Interviewer: What is the target, and where is its site?

Designer: It is a DUF4248 domain-containing protein from Prevotella, and the site spans helices and neighbouring loops. Every structure and binding outcome here is a computed prediction, with nothing measured experimentally.

Interviewer: The target sequence is: MNDFEIRSYTKKDLALRYFPSATPHTAVNRLMSWICRCQPLTAALAKQGYRKTSKWFSAREVRLIVEYLGGP

The starting antibody Fv, numbered sequentially along each chain, is: VH: QVQLVQSGAEVKKPGASVKVSCKASGYTFTKYPIHWVRQAPGQGLEWIGYIFPGDGETYYNQKFKNRVTMTRDTSTSTAYMELSRLRSEDTAVYYCARPGEDGYRLAIYLGIWGQGTTLTVSS VL: DIQMTQSPSSLSASVGDRVTITCKASQSLSLLGKNRLNWYQQKPGKAPKLLIYAASTLESGVPSRFSGSGSGTDFTLTISPVQAEDFATYYCQQMNFNSATFGAGTKLELK

The two are predicted to dock like this:
């Protein structure tokens, strides 16, 4: 029922869309784990200037995540 | 060359537990998740969950989360799935599988399958 | 949870026929123009074998007589012409890294 939009999200908000039944902390950890294990995605994010310390994903970064891991 | 070879058939009584093994060869075991899928006689395929062998992280289908435990031994490149409190409905062939190389950018299909392990649960 | 409805449950065909198997998802599998729908073949006593991923992309080594099409919620596997080795059960599947759902299967039998 929820339409997912490609836009910026906090890490928490995006992760909860992938893992709606998890706590925010668990959801973020799972999403980040899958991002880090997908080497082509990690490389693509680095080319966009992504830093692990950021609390946000830009719209371009969200598009990359969805392209490699699939949408929520 | 990439292979997943599973342990042999099991016969169990209701209430017991079973542990199925899946030995990987031909690739770096810690690089890919191992998924488990089962198929009851005459029925379709049902996804159980996965383990990531590098750190042992697991994710289970909610249907099974209270009865399934996935583990691995990186020294033998072997993944394990244990199902407890068995019922007759758990009679099925259990497969291990991992993603194929070609789908890495989407990471969303199972390209390499074990031969299956038949579990029979009967009173 | 996404349900996958596959039809028909079985069909009969002769070698040389064109057959079509359909799969319907309870919600759209489309995002950014990509559809997360796979097709597998399974012969009795054997593990499933991937035929098609991303709705229409043939896995390496799969003959071109297999094709996939569709988008959103409605997907089709076509086999043309059917060969003797194609009599098997076919499953559609949606999947991402934390979820997978298979259709109930379509058995293709020799007429």
């Amino acid at each position: 029922m929820n339409d997912f939009e490609i836009r910026s999200y906090t890490k928490k908000d995006l992760a909860l869309r992938y893992f709606p039944s998890a706590t925010p902390h668990t959801a973020v950890n799972r999403l980040m784990s899958w991002i880090c294990r997908c080497q082509p995605l990690t490389a693509a994010l680095a080319k966009q200037g992504y830093r692990k310390t950021s609390k946000w994903f830009s719209a371009r970064e969200v598009r990359l995540i969805v392209e490699y891991l699939g949408g929520p | 060359q990439v292979q997943l070879v599973q342990s042999g058939a099991e016969v169990k009584k209701p209430g017991a537990s079973v542990k199925v093994s899946c030995k990987a060869s031909g690739y770096t075991f810690t690089k890919y998740p191992i998924h488990w899928v089962r198929q009851a006689p005459g029925q379709g395929l049902e996804w159980i969950g996965y383990i990531f062998p590098g750190d042992g992280e697991t994710y289970y289908n909610q249907k099974f989360k209270n009865r399934v435990t996935m583990t691995r031994d990186t020294s033998t490149s072997t993944a394990y799935m244990e199902l407890s409190r068995l019922r007759s409905e758990d009679t099925a062939v259990y497969y291990c599988a991992r993603p194929g190389e070609d789908g890495y950018r989407l990471a969303i299909y199972l390209g390499i399958w074990g031969q299956g392990t038949t579990l029979t649960v009967s009173s | 949870d996404i349900q996958m409805t596959q039809s028909p449950s079985s069909l009969s065909a002769s070698v040389g026929d064109r057959v079509t198997i359909t799969c319907k998802a309870s919600q759209s599998l489309s995002l950014l123009g990509k559809n997360r729908l796979n097709w597998y073949q399974q012969k009795p006593g054997k593990a499933p074998k991937l035929l098609i991923y991303a709705a229409s992309t043939l896995e390496s080594g799969v003959p071109s007589r297999f094709s996939g099409s569709g988008s959103g919620t409605d997907f089709t596997l076509t086999i043309s012409p059917v060969q003797a080795e194609d009599f098997a059960t076919y499953y559609c599947q949606q999947m991402n890294f934390n979820s997978a759902t298979f259709g109930a299967g379509t058995k293709l039998e020799l007429k």

How do they meet?

Designer: VH P33 and Y50 lie against target W34, while VH D55 and E57 form salt bridges with target R37. VL F97 nestles among target Y18, F19, W34 and L69.

Interviewer: Can a variant with Y to K at VH position 50 and L to F at VL position 31 out-bind the start?

Designer: No, it is predicted to fall short. VH Y50 originally hydrogen-bonds to target W34, and VL L31 touches target V66. The variant has no reliable pose, and neither change can be blamed alone.

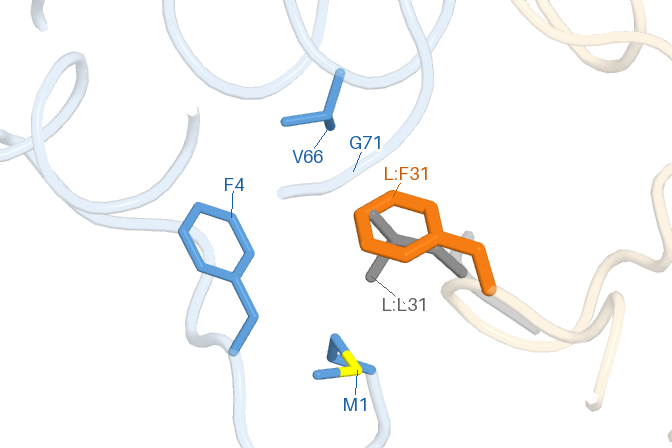
L to F at VL position 31, with the old side chain gray, the new orange, and target residues including F4 and V66 blue. Only one of the repeated predictions is pictured each time, with dashes for its possible hydrogen bonds; a bond that most other predictions lack is treated as absent in the text.

Interviewer: Would you expect Y to T at VH position 50, with N to Y at VL position 96, to destabilise the complex?

Designer: Yes, it is likely destabilised. The ring against target W34 goes, and VL N96, which grazes target L69 and G71, becomes bulkier. No dependable structure shows which matters.

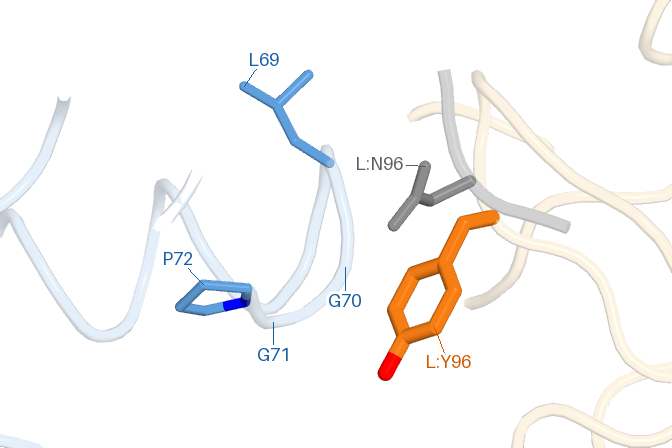
N to Y at VL position 96, near target L69, G70 and G71.

Interviewer: Is F to V at VH position 52, with R to L at VH position 105, an improvement or a regression?

Designer: A predicted regression. The original residues rest on target R37 and Y68 respectively, but their replacements cannot be placed with confidence.

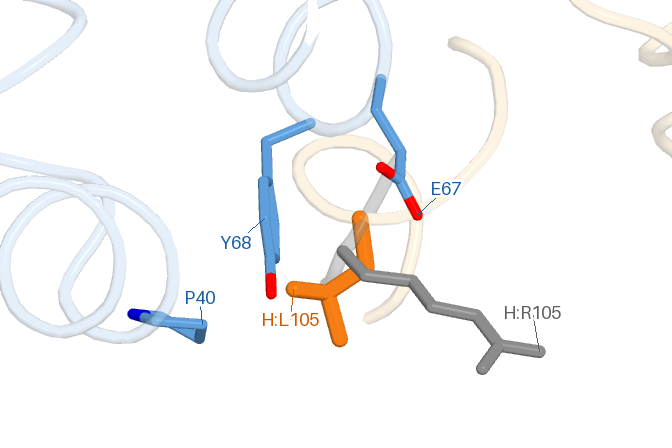
R to L at VH position 105, near target P40, E67 and Y68.

Interviewer: True or false: R to Y at VH position 105 weakens binding.

Designer: False, predicted binding strengthens, making this the running best. The arginine's packing and backbone hydrogen bond with target Y68 disappear, and tyrosine finds no lasting partner. VL N96 gains contact with target G70, though the contacts hardly explain the improvement.

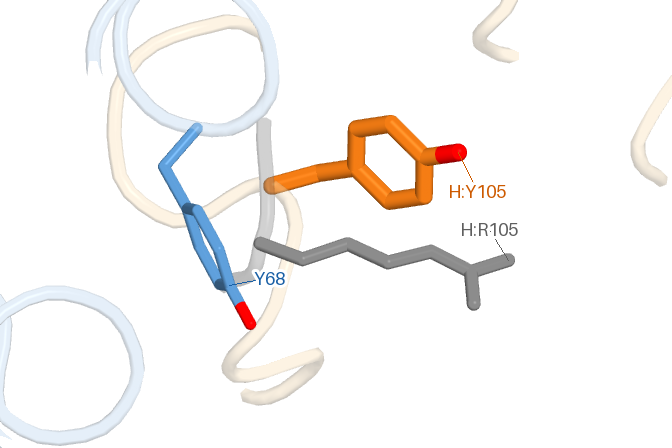
R to Y at VH position 105, near target Y68.

Interviewer: Were the binder to carry F to Y at VH position 52 and N to Y at VL position 98, how would it fare?

Designer: Likely far worse than the running best. VH F52 lies against target W34 and R37, and VL N98 hydrogen-bonds to the target's Y18 backbone. Either tyrosine might crowd its neighbours, but no trustworthy pose emerges.

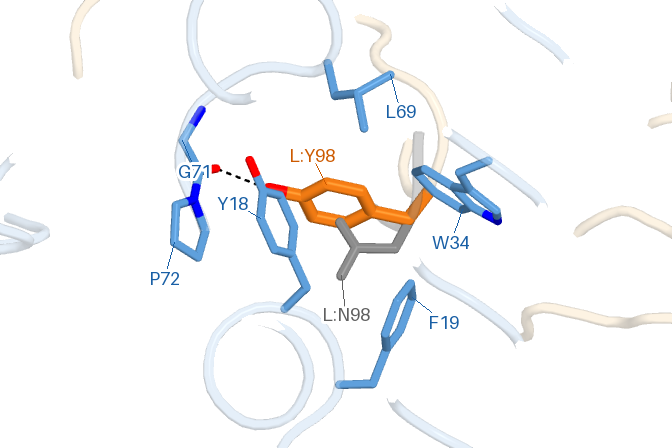
N to Y at VL position 98, near target Y18, F19 and W34.

Interviewer: Can G to L at VH position 103, with L to V at VL position 32, beat the running best?

Designer: Yes, in the prediction it can, and both changes carry forward. VH L103 reaches target P40, where glycine had no stable contact. VH Y104 leaves P40 to hydrogen-bond with target E67, and VH L106 meets target W34. The smaller VL V32 keeps target R63, V66 and E67 but loses I6. The credit cannot be divided.

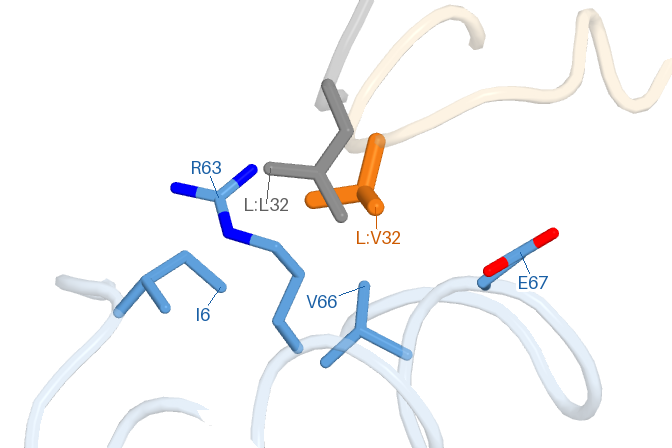
L to V at VL position 32, near target I6, R63, V66 and E67.

Interviewer: Would you expect Y to I at VH position 50 to destabilise the complex?

Designer: Yes, likely severely, and no convincing pose remains. Isoleucine, like lysine and threonine earlier, cannot reproduce tyrosine's combination of an aromatic ring and a hydrogen bond, which suggests target W34 favours that pairing.

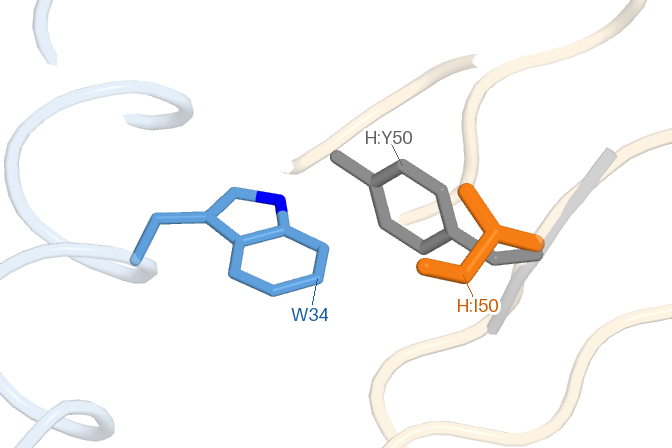
Y to I at VH position 50, overlaid on the earlier pose beside target W34.

Interviewer: For binding, is Y to M at VH position 59 an improvement or a regression?

Designer: A computed regression. Methionine still touches target F19 and R30, but VL N96 loses target G70. A flat ring may suit those aromatic and arginine neighbours better than a flexible chain.

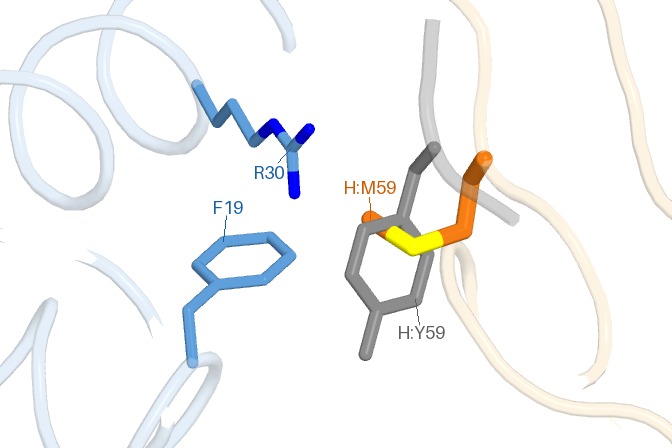
Y to M at VH position 59, near target F19 and R30.

Interviewer: True or false: N to V at VL position 98 makes a weaker binder.

Designer: True, modelled binding weakens. Valine touches target Y18, W34 and G70 in a different pose. Its side chain cannot make asparagine's hydrogen bond to the Y18 backbone, which may help orient the binder.

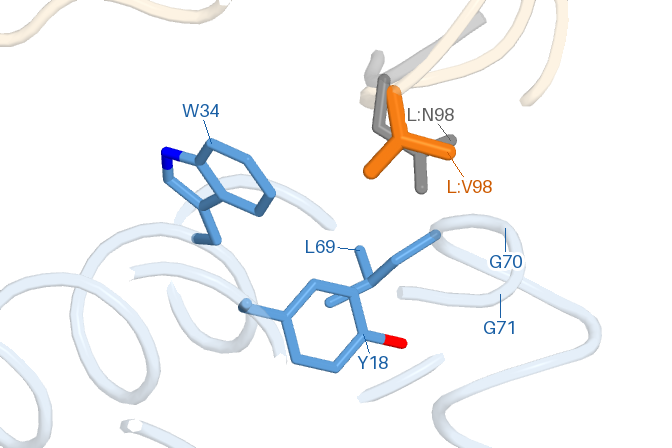
N to V at VL position 98, with the old binder overlaid on the new pose near target Y18, W34 and G70.

Interviewer: How would the binder fare with F to E at VH position 52?

Designer: Likely far worse. Glutamate hydrogen-bonds to target S33 and W34 and pairs with R37, yet the ring's packing on W34 goes. VH D55 also loses its salt bridge, and VH Y59 loses target R30. Another acid may simply compete for the same arginine.

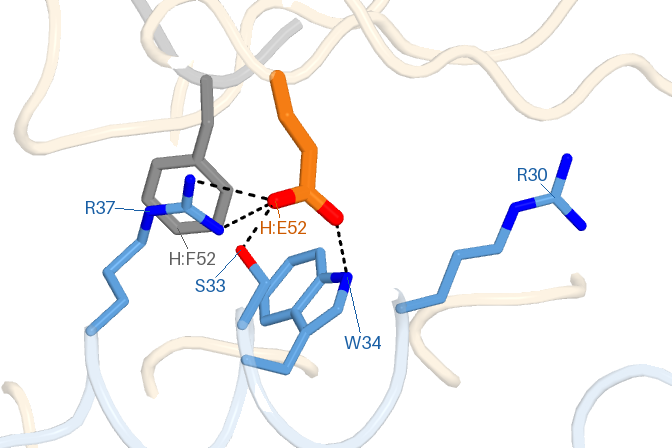
F to E at VH position 52, near target S33, W34 and R37.

Interviewer: Can the variant with D to S at VH position 55 out-bind the running best?

Designer: No, it is predicted to fall far short. Neutral serine only brushes target R37, and VH E57 slips off target R30. The lost salt bridge with R37 is the probable cause.

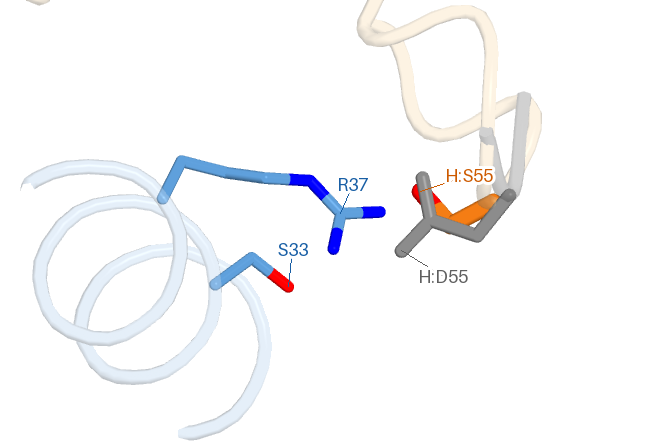
D to S at VH position 55, near target S33 and R37.

Interviewer: Would you expect Y to G at VH position 104 to destabilise the complex?

Designer: No, it is likely stabilised, and the change is kept. Tyrosine's hydrogen bond to target E67 and packing on E67 and Y68 go, leaving glycine skimming the surface. VL R36 replaces VL K34 in bonding to that glutamate's backbone, while VH L103 and A107 lose target P40 and W34 respectively. Glycine may relax the loop, since contacts alone don't explain the gain.

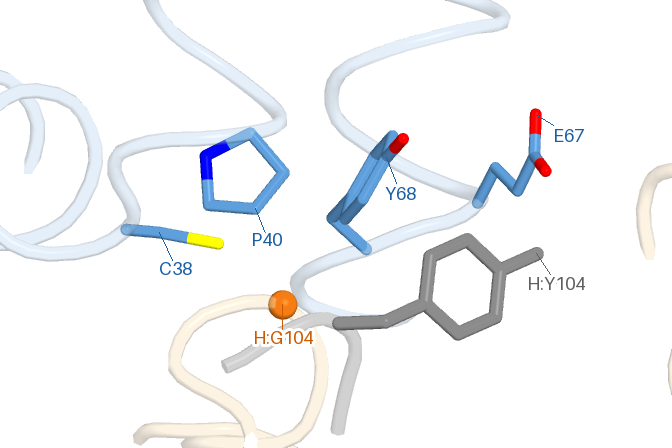
Y to G at VH position 104, near target C38, P40, E67 and Y68.

Interviewer: Is L to R at VH position 106 an improvement or a regression?

Designer: A large predicted regression. Leucine sits against target R37 and C38, whereas arginine turns to Y68, perhaps repelled by R37's positive charge. VH Y59 also loses target F19 and R30.

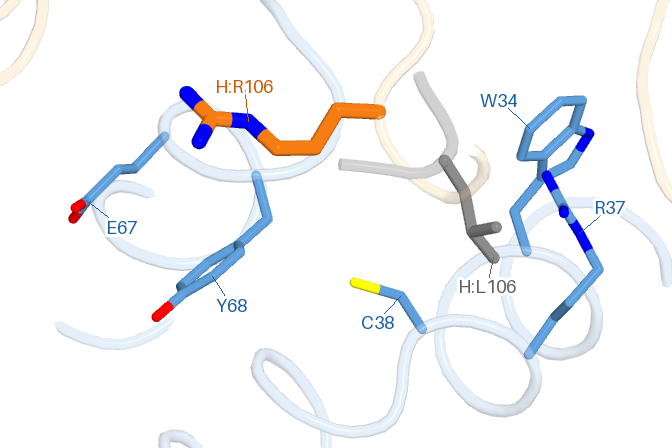
L to R at VH position 106, near target R37, C38 and Y68.

Interviewer: True or false: F to W at VL position 97 weakens binding.

Designer: True, expected binding is much weaker. Phenylalanine fits among target Y18, F19, W34 and L69, with a backbone hydrogen bond to L69. Tryptophan may be too large, though there is no credible pose to confirm it.

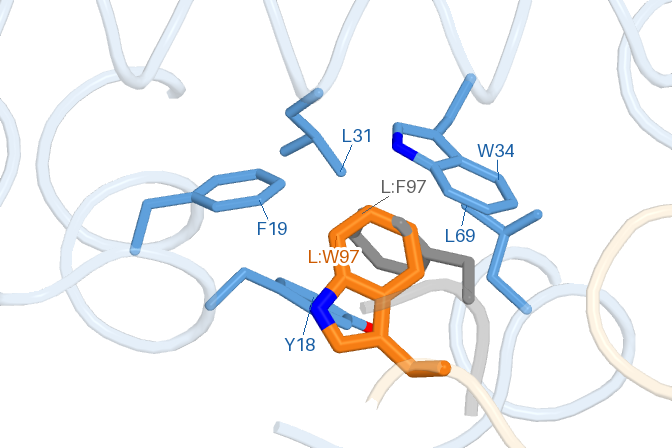
F to W at VL position 97, near target Y18, F19, W34 and L69.

Interviewer: Were the binder to carry G to Y at VH position 54 and L to R at VH position 106, how would it fare?

Designer: Likely far worse. Tyrosine adds contacts with target S33 and R37, but arginine gives up leucine's packing and scarcely reaches target Y68. The VH Y50 hydrogen bond and VH D55 salt bridge also vanish. The arginine already fares badly alone, so tyrosine's effect is unclear.

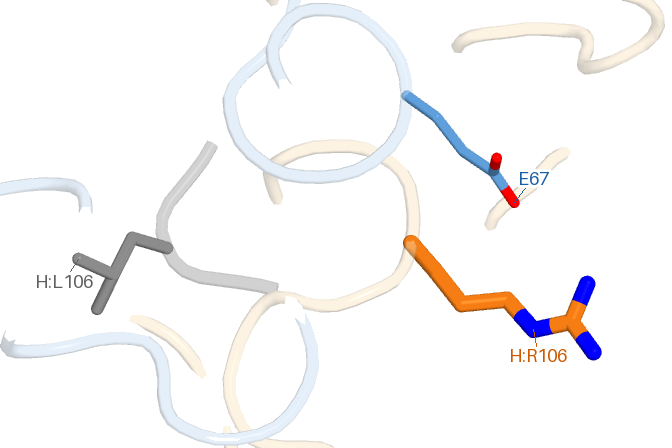
L to R at VH position 106, with the old binder overlaid on the new pose near target E67.

Interviewer: Can N to Q at VL position 96 beat the running best?

Designer: No, its predicted binding falls far short. Glutamine keeps the hydrogen bond to the target's G71 backbone but trades G70 for M1. Its extra length may shift the interface, since the VH Y50 hydrogen bond and VH D55 salt bridge both break.

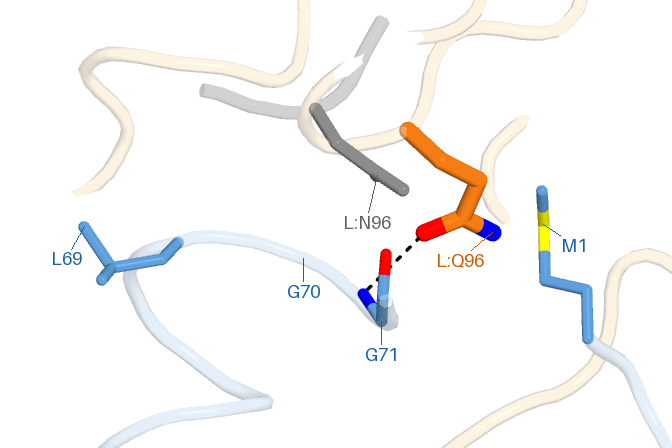
N to Q at VL position 96, near target M1, G70 and G71.

Interviewer: Would you expect V to Y at VL position 32 to destabilise the complex?

Designer: Yes, likely by a wide margin. In the running best, valine touches target I6, R63, V66 and E67. Tyrosine keeps only I6 and R63, and VL F97 loses its backbone bond to target L69. The ring seems too bulky here.

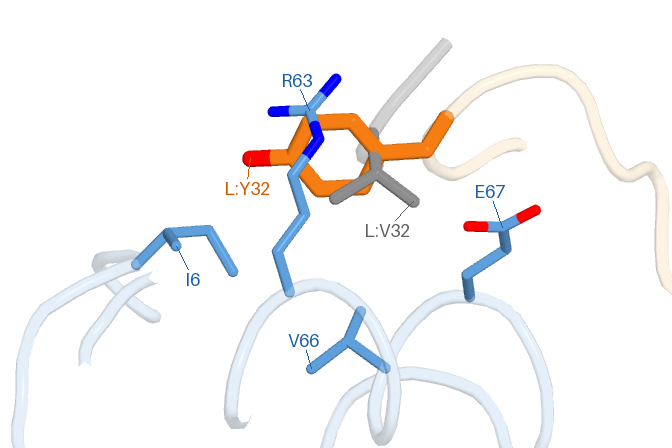
V to Y at VL position 32, near target I6, R63, V66 and E67.

Interviewer: Which design is best overall?

Designer: The one carrying VH L103, G104 and Y105 with VL V32. It is predicted to bind far better than the start, with moderate confidence in its interface. Its sequence is: VH: QVQLVQSGAEVKKPGASVKVSCKASGYTFTKYPIHWVRQAPGQGLEWIGYIFPGDGETYYNQKFKNRVTMTRDTSTSTAYMELSRLRSEDTAVYYCARPGEDLGYLAIYLGIWGQGTTLTVSS VL: DIQMTQSPSSLSASVGDRVTITCKASQSLSLVGKNRLNWYQQKPGKAPKLLIYAASTLESGVPSRFSGSGSGTDFTLTISPVQAEDFATYYCQQMNFNSATFGAGTKLELK

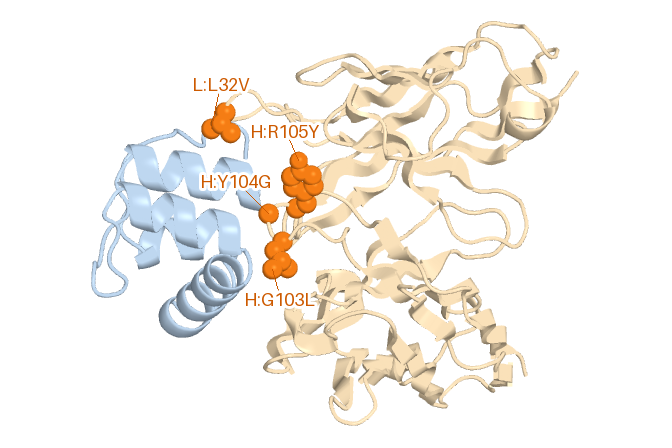
The final complex, with the target pale blue, the binder pale orange and side chains that differ from the start as orange spheres.

Interviewer: So what does this target want from a binder?

Designer: Around target W34 and R37, the predictions favour tyrosine at VH 50, phenylalanine at VH 52, an acid at VH 55 and leucine at VH 106, with a ring at VH 59 against target F19 and R30. In VL, they favour phenylalanine at 97 in the hydrophobic cluster, asparagines at 96 and 98 bonding to the target backbone, and a compact hydrophobic residue at 32. Glycine at VH 104 and tyrosine at VH 105 are preferred despite little direct contact.

They disfavour another acid at VH 52, arginine at VH 106, and extra bulk at VL 32, 96 or 97. In these predictions, new contacts do not make up for disturbing the bonds to target W34 and R37.